# Editing a minibinder against a DUF3861 domain-containing protein

A histidine on a loop stands out at this site, which is otherwise built mostly from helices bearing hydrophobic and positively charged side chains. The target is a DUF3861 domain-containing protein from Alphaproteobacteria, possibly one domain of it, and the binder was a 94-residue helical minibinder. All structures and outcomes here came from computation rather than measurement, so real binding may differ.

Target sequence: MPYRYRVSLEETDNGDTEKRRLVFDTVNHDDIFSVIDRIAAKSVLPADETAEFAVGLKLFGEIMLRHRGDPLFQELLGQVGAFIRKLKALEDRSPADAEA

Starting binder: SAEAEAERELDELLLAVYNLGVMLRNGTGSRREVRRARRRVRRLTRRFLRRHPSSRRFRRMARRYLRRGGVDPFGEAAMSSEENRLIVRRLLSF

Computed backbone of the complex, before any changes:
């Protein structure tokens, strides 16, 4: 039922000889790869930023869902929910997709 | 499509329910703001029930909010943690 992922964050170029790496496992109620595709279809971001945005949105969203009882998150959760609703309401902009 | 429209209108309603619930649980918002939020929940519930007669599952849930539109939708202890979780999950779903 839930989707399970392994996330790896690797430092690539920081001007230092030592590069840091973090790996963690996470669970999400959405298929994040499907979310990436659906956000890409909206054409509101450059293609190379879509995955960054979608992964960030869903990872943070899952934390808010998990901690929904904490007042720290409650107002923000409503604002993020409104933002997601707005984003989903945008029309897909894909003339090239219609021709494929 | 009719189903996509029903989903969008349900999401609008659930967001209004969530925001009213936060206001009431945390004591945030003036009496005027709470009254406005309650009126919005009632209006969106009536709109949903009128416009989507075939959405049997969502209609049952929406009728609950219509009856409670003048009452805190989270104020009954029986709005279970599970109902709250499902609303939030849907609000944060893509």
């Amino acid at each position: 039922m839930p989707y399970r992922y392994r996330v790896s964050l690797e430092e690539t170029d920081n001007g230092d000889t030592e590069k840091r790496r973090l790996v963690f496992d996470t669970v999400n109620h959405d298929d994040i790869f499907s979310v990436i595709d659906r956000i890409a279809a909206k054409s509101v971001l450059p293609a190379d930023e879509t995955a960054e945005f979608a992964v960030g949105l869903k990872l943070f969203g899952e934390i808010m869902l998990r901690h929904r009882g904490d007042p720290l998150f409650q107002e923000l959760l409503g604002q993020v929910g409104a933002f997601i609703r707005k984003l989903k309401a945008l029309e897909d902009r894909s003339p090239a997709d219609a021709e494929a | 499509s009719a189903e996509a429209e029903a989903e969008r209108e349900l999401d609008e309603l659930l967001l209004a329910v969530y925001n009213l619930g936060v206001m009431l649980r945390n004591g945030t918002g003036s009496r005027r703001e709470v009254r406005r939020a309650r009126r919005r929940v009632r209006r969106l519930t009536r709109r949903f029930l009128r416009r989507h007669p075939s959405s049997r599952r969502f209609r049952r849930m929406a009728r609950r909010y219509l009856r409670r539109g003048g009452v805190d939708p989270f104020g009954e202890a029986a709005m279970s943690s599970e109902e709250n979780r499902l609303i939030v999950r849907r609000l944060l779903s893509f």

The binder met the target through helix 1, helix 5 and a short C-terminal tail. Each trial edited the best design so far, called the parent, and was compared with it. Edits always refer to binder residues.

## 1. Leu15Pro + Tyr18Glu + Asn26Ser

With Leu15Pro + Tyr18Glu + Asn26Ser, predicted affinity fell sharply. In the parent's helix 1, Leu15 lay against target Gly78 and Ala82. Tyr18 covered target Leu77 and Gly78 and hydrogen-bonded to the backbone of target Gln74, a residue that binder Asn26 also bonded. The variant could not be placed reliably on the target. Proline may have distorted the helix, and glutamate is a poor cover for a nonpolar patch, but the edits could not be judged separately. The starting design remained the parent.

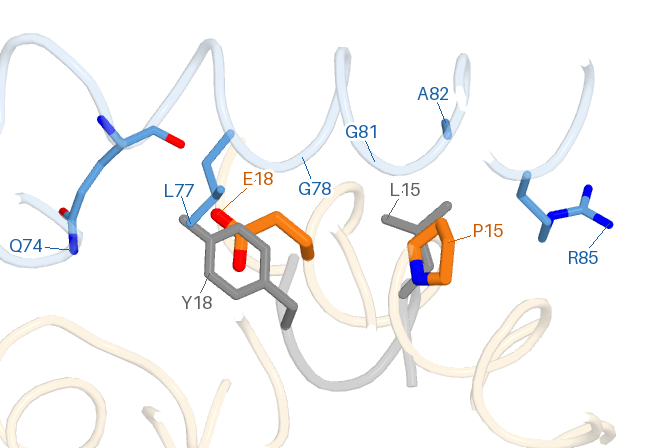
Binder edits Tyr18Glu and Leu15Pro near target Gln74, Leu77, Gly78 and Ala82, with old side chains in gray, new ones in orange and target residues in blue. Throughout, dashed lines are the polar contacts of just the one model drawn; some don't hold up in repeat predictions, and the text doesn't count them.

## 2. Val88Ala

Val88Ala left predicted affinity about level. In helix 5, the valine touched target Leu65, Arg68 and Leu77, whereas alanine reached only Leu77. The extra reach of valine apparently contributed little. The edit was not kept.

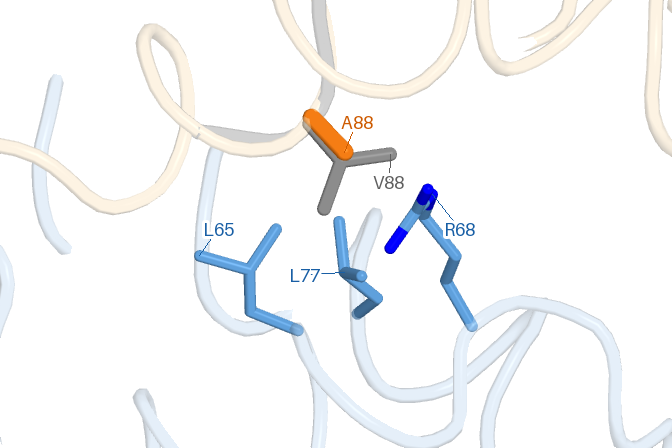
Binder Val88Ala with target Leu65, Arg68 and Leu77.

## 3. Tyr18Asn

Tyr18Asn was expected to hurt binding badly. No dependable model of the complex emerged once the tyrosine's contacts with target Gln74, Leu77 and Gly78 were taken away. A glycine leaves a flat spot on a helix where a ring can settle, and asparagine was probably too short and polar to cover it or to reach the Gln74 backbone. The parent kept its tyrosine.

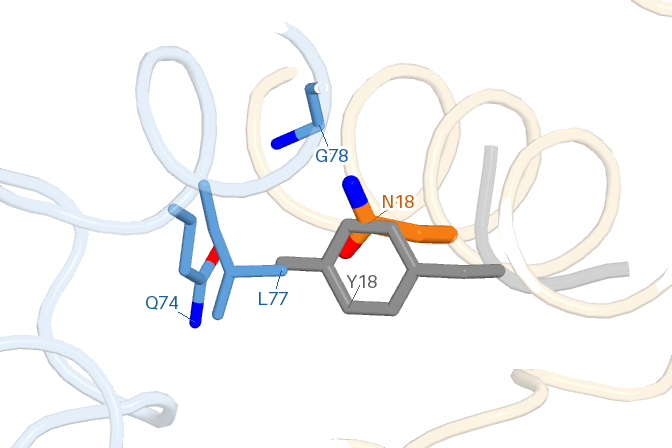
Binder Tyr18Asn with target Gln74, Leu77 and Gly78.

## 4. Asp11Met + Tyr18Asn + Leu92Gly

Asp11Met + Tyr18Asn + Leu92Gly brought a steep fall in predicted affinity. Binder Asp11 had formed a salt bridge with target Lys88. Binder Leu92, at the end of helix 5, had nestled among target Met64, Leu65, Leu77 and Val80, its backbone bonded to target His29 and Lys58. The variant's position on the target was uncertain. Since Tyr18Asn alone had done similar damage, the cost of the other edits could not be read. All were discarded.

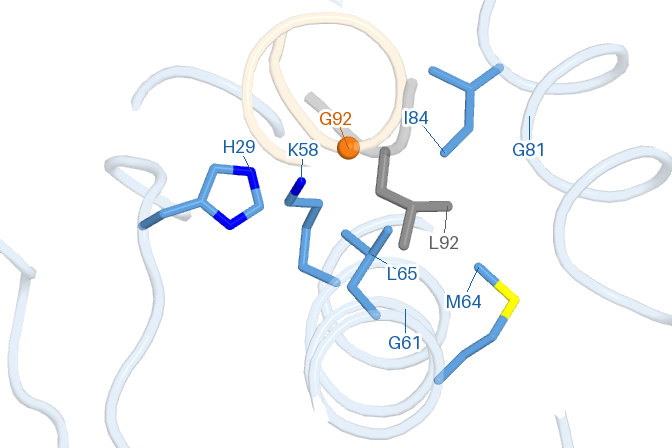
Binder Leu92Gly with target residues including His29, Lys58, Met64 and Leu65.

## 5. Leu92Phe

After Leu92Phe, predicted affinity dropped a long way. The model no longer gave a trustworthy binding arrangement. Phenylalanine is hydrophobic like leucine, so the likely problem was shape: a broad, rigid ring may not fit between target Met64, Leu65, Leu77 and Val80 while the backbone holds its hydrogen bonds. Leucine stayed.

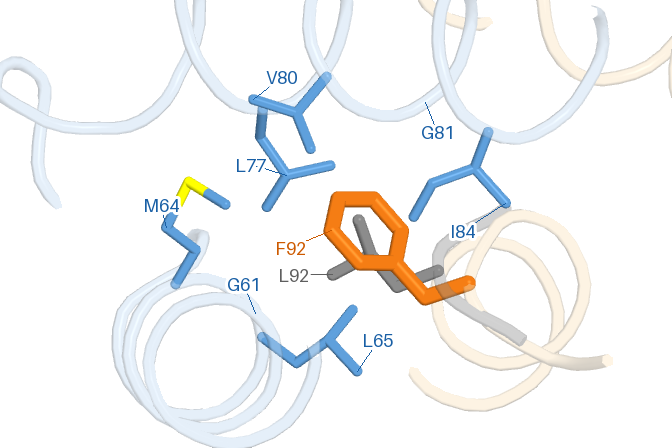
Binder Leu92Phe with target residues including Met64, Leu65, Leu77 and Val80.

## 6. Arg89Thr

Arg89Thr raised predicted affinity. The helix 5 arginine had rested against target His29 and Leu65. Threonine gave up Leu65, stayed against His29 and added a backbone hydrogen bond to it. A compact side chain may have let the helix sit more snugly against that loop, and shedding a positive charge may also have suited this basic site. The variant became the parent.

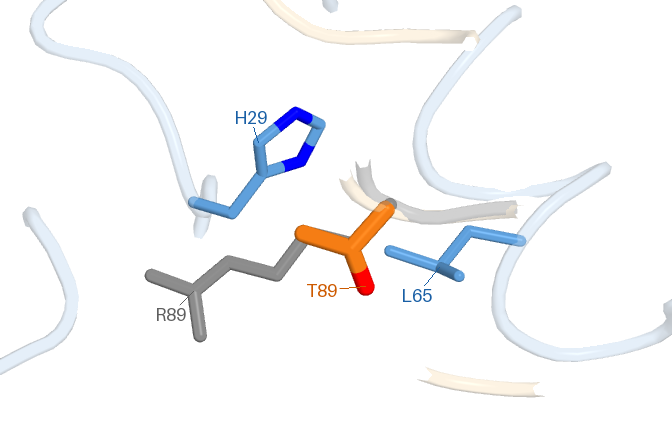
Binder Arg89Thr with target His29 and Leu65.

## 7. Leu92Ala

Leu92Ala was expected to hurt greatly. Alanine kept the backbone hydrogen bond to target Lys58 but lost the one to His29, along with the leucine's contacts with target Met64, Leu65 and Leu77. Other links went too: binder Asp11 and Ser93 to target Lys88, and the backbone bond from binder Thr89 to target His29. With both a smaller and a larger residue faring poorly, leucine appeared to be a closely fitted anchor that held its neighbours in place. It was retained.

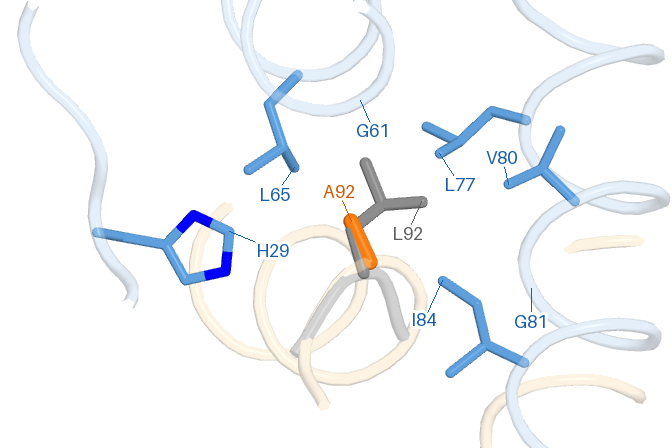
Binder Leu92Ala with target residues including His29, Leu65, Leu77 and Val80.

## 8. Phe94Ile

Phe94Ile made little difference to predicted affinity. The binder's terminal phenylalanine lay among target Val35, Arg38, Ile39, Leu87 and Lys88. Isoleucine kept Val35 but otherwise turned to target Leu57, Lys58 and Ile84. Its backbone still bonded to target Asp30 and now also to Arg38. This hydrophobic region seemed able to hold a side chain in more than one way. The parent was unchanged.

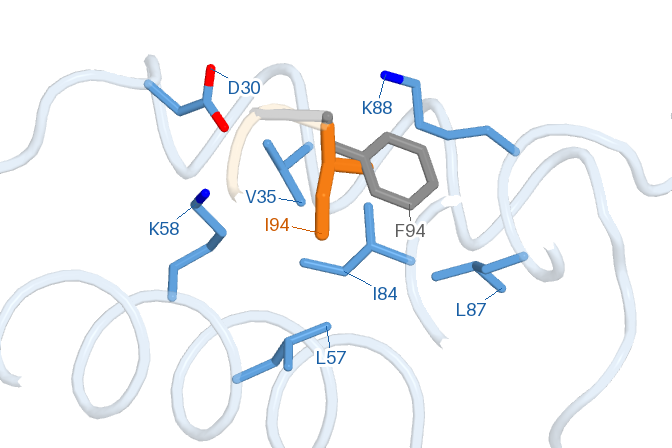
Binder Phe94Ile with target residues including Asp30, Val35, Leu57, Lys58 and Ile84.

## 9. Arg85Phe + Leu91Ile + Phe94Met

Predicted affinity fell with Arg85Phe + Leu91Ile + Phe94Met. Binder Arg85 had sat against the like-charged target Arg68, and phenylalanine kept that contact while spreading onto target His29 and Leu65. Binder Ile91 met target Leu77 more firmly than leucine had. Met94 kept most of the ring's neighbours, but its backbone bonded to target Arg38 instead of Asp30.

Elsewhere, binder Leu15 gained target Gly81, but the backbone bonds from binder Thr89 and Leu92 to target His29 disappeared, and Leu92 left target Met64. The new ring may have crowded the histidine, although no edit was isolated. None was adopted.

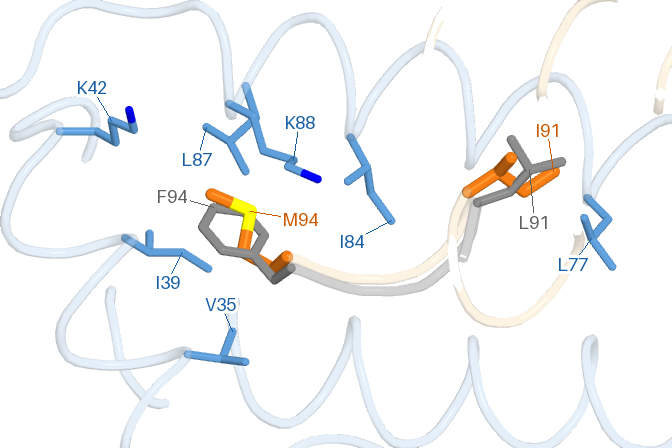
Binder edits Phe94Met and Leu91Ile with target residues including Val35, Ile39, Leu77, Leu87 and Lys88.

## 10. Glu12Ile + Tyr18Pro + Ser93Arg

Glu12Ile + Tyr18Pro + Ser93Arg was expected to hurt severely. Binder Glu12 had made a salt bridge with target Arg85, and binder Ser93 had hydrogen-bonded to target His29 and, through its backbone, to Lys88. The variant had no convincing placement. Replacing Tyr18 with a helix-breaking proline could have been enough, though the lost acid and the added positive charge may have contributed. The set was rejected.

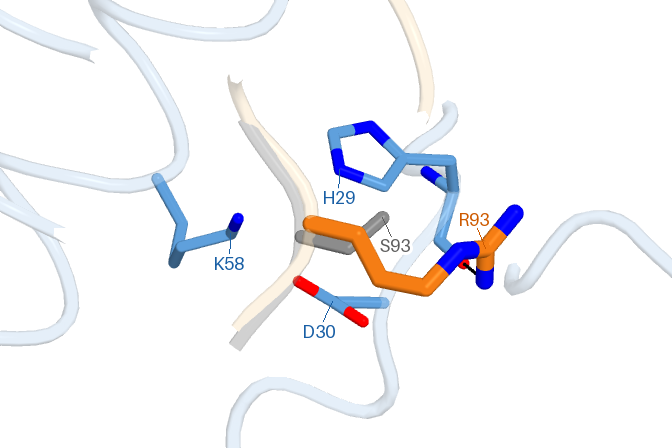
Binder Ser93Arg with target His29, Asp30 and Lys58.

## 11. Glu12Arg + Val22Ile + Arg85Ala

Glu12Arg + Val22Ile + Arg85Ala lowered predicted affinity. Binder Arg12 found no lasting partner where glutamate had paired with target Arg85, and the salt bridge from binder Asp11 to target Lys88 also vanished. Ile22 touched target Gln74 just as valine had, while binder Ala85 only grazed target Leu65 and Arg68. Reversing a charge opposite a target arginine was a plausible cause, but it was not tested alone. The parent stood.

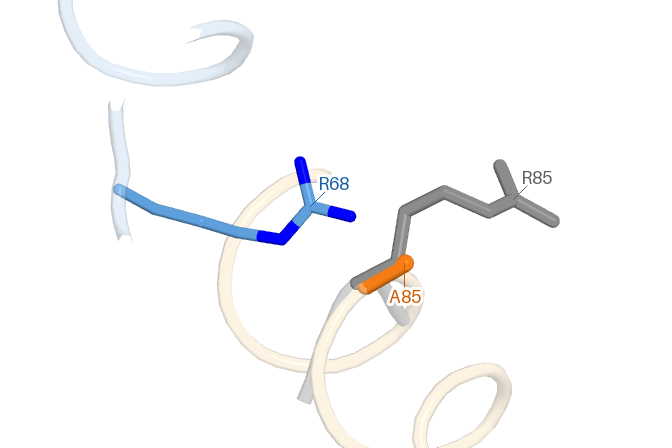
Binder Arg85Ala with target Arg68.

## 12. Thr89Asn

Thr89Asn caused a large fall in predicted affinity. Asparagine still touched target His29 but lacked the backbone hydrogen bond to it. The starting arginine had lacked that bond too, at a smaller apparent cost, so the contacts did not fully explain the drop. Threonine's branched shape may have mattered more than simply being small and polar. It was kept.

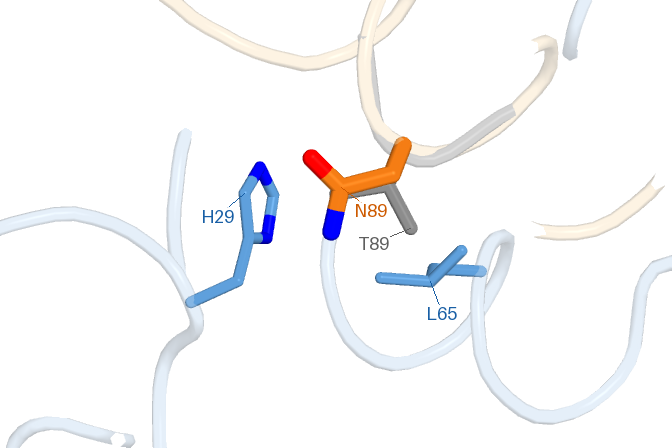
Binder Thr89Asn with target His29 and Leu65.

## 13. Arg8Asp + Pro73Glu + Leu91Ile

Arg8Asp + Pro73Glu + Leu91Ile was expected to help binding. In helix 1, Arg8 had only brushed target Arg85, whereas aspartate formed a salt bridge with it. Position 73, in helix 4, had no regular target contact as either residue. Binder Leu91 had skimmed target Leu77, Gly81 and Ile84, and isoleucine settled against Leu77.

Binder Leu15 shifted from target Gly78 toward Gly81 and Arg85. The backbone bond from binder Thr89 to target His29 was lost, so it was evidently dispensable here. The new charge pairing was an attractive explanation, but no single edit could be credited, and Leu91Ile had also been part of a losing set in trial 9. All three edits were carried forward.

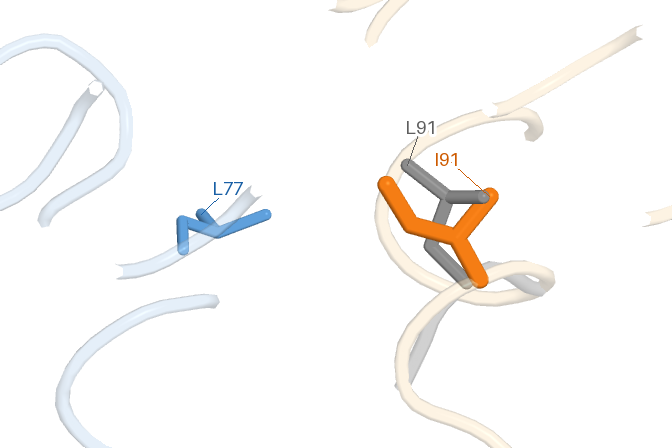
Binder Leu91Ile with target Leu77.

## 14. Leu10Phe + Met23Arg + Met79Tyr

With Leu10Phe + Met23Arg + Met79Tyr, predicted affinity fell steeply. None of the new side chains held a contact with the target, and of the old ones only Met79, in helix 4, had grazed target Gln74. Yet the interface shifted. Binder Asp11 lost target Arg85 and its salt bridge to Lys88, and binder Leu15 moved from target Arg85 back to Gly78. Binder Val88 and Leu92 picked up target His29 and Gly61, respectively. The larger side chains may have disturbed the binder's own packing, an indirect effect that the contacts could not confirm. The edits were dropped.

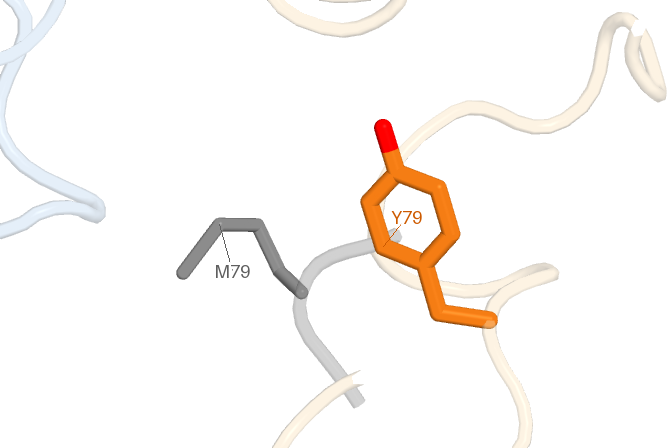
Binder Met79Tyr, with the old binder laid onto the new pose and no target residue near enough to be drawn.

## 15. Met23Arg

Met23Arg alone left predicted affinity essentially unchanged. Neither side chain at this helix 1 position engaged the target. The previous trial's loss therefore probably involved Leu10Phe, Met79Tyr or the combination. Methionine remained in the parent.

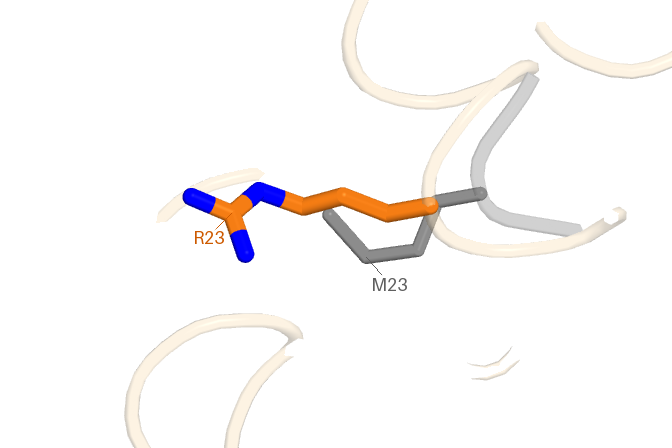
Binder Met23Arg, with no target residue near enough to be drawn.

## 16. Asn26Leu

Asn26Leu was expected neither to help nor to hurt appreciably. The asparagine's hydrogen bond to target Gln74 gave way to a nonpolar contact with target Pro71. Either the two were worth about the same, or this end of helix 1 contributed little. The edit was not taken up.

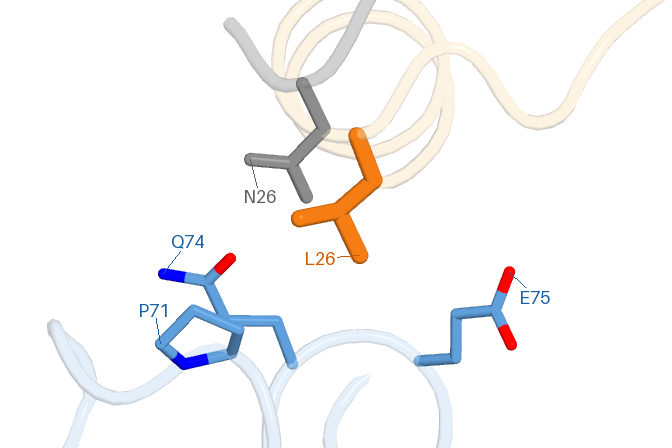
Binder Asn26Leu with target Pro71, Gln74 and Glu75.

## 17. Phe94Tyr

Predicted affinity held steady with Phe94Tyr. Tyrosine reproduced the ring's contacts with target Val35, Arg38, Ile39, Leu87 and Lys88, and the backbone bonds to Asp30 and Arg38. Binder Met79 also came against target Gln74. The added hydroxyl seemed to be accommodated without benefit, and phenylalanine stayed.

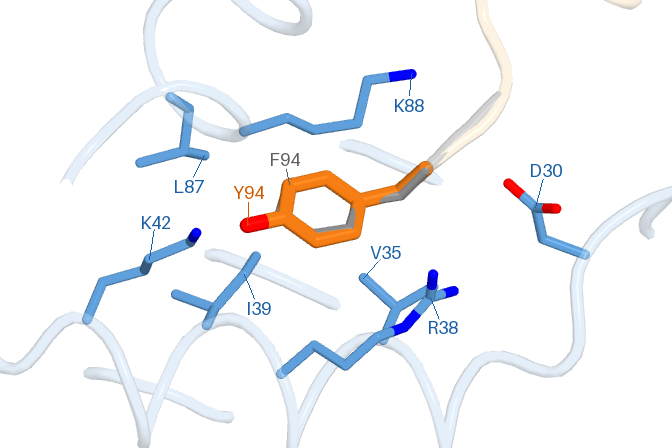
Binder Phe94Tyr with target residues including Asp30, Val35, Arg38, Ile39, Leu87 and Lys88.

## The final design and what the target wants

The best design came from trial 13 and carried Arg8Asp + Pro73Glu + Arg89Thr + Leu91Ile. Its predicted affinity was far above that of the start, and its interface was modelled with confidence.

Final binder: SAEAEAEDELDELLLAVYNLGVMLRNGTGSRREVRRARRRVRRLTRRFLRRHPSSRRFRRMARRYLRRGGVDEFGEAAMSSEENRLIVTRILSF

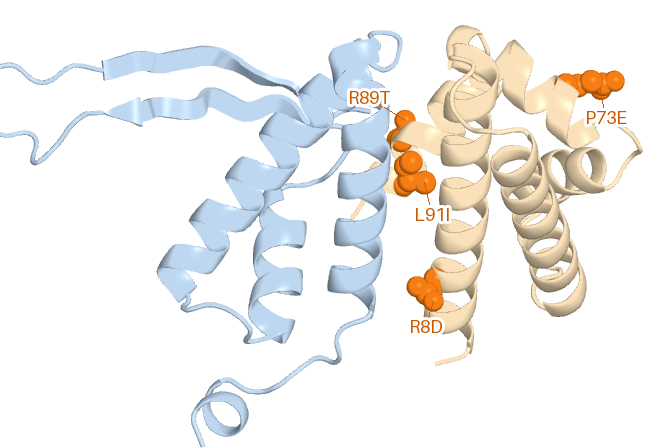
The final complex, with the target in pale blue, the binder in pale orange and side chains that differ from the start as orange spheres.

The predictions favored two anchors on the binder: tyrosine at 18, covering target Leu77 and Gly78 and bonding to the Gln74 backbone, and leucine at 92, fitted against target Leu65, Leu77 and Val80. Beside target His29, they preferred threonine at binder position 89 to arginine or asparagine. They also favored acids at binder positions 8, 11 and 12, facing target Arg85 and Lys88, although that evidence came only from combined edits, as did the support for Glu73 and Ile91.

Binder position 94 accepted phenylalanine, tyrosine or isoleucine, suggesting a preference for hydrophobic bulk with the backbone free to bond to target Asp30 and Arg38. Binder positions 23, 26 and 88 each tolerated the single substitution tried.

The predictions argued most clearly against removing the ring at binder position 18, enlarging or shrinking Leu92, and placing asparagine at 89. More tentatively, they disfavored prolines within helix 1, positive charge opposite target Arg85, and adding aromatic bulk at binder positions 10 and 79 together.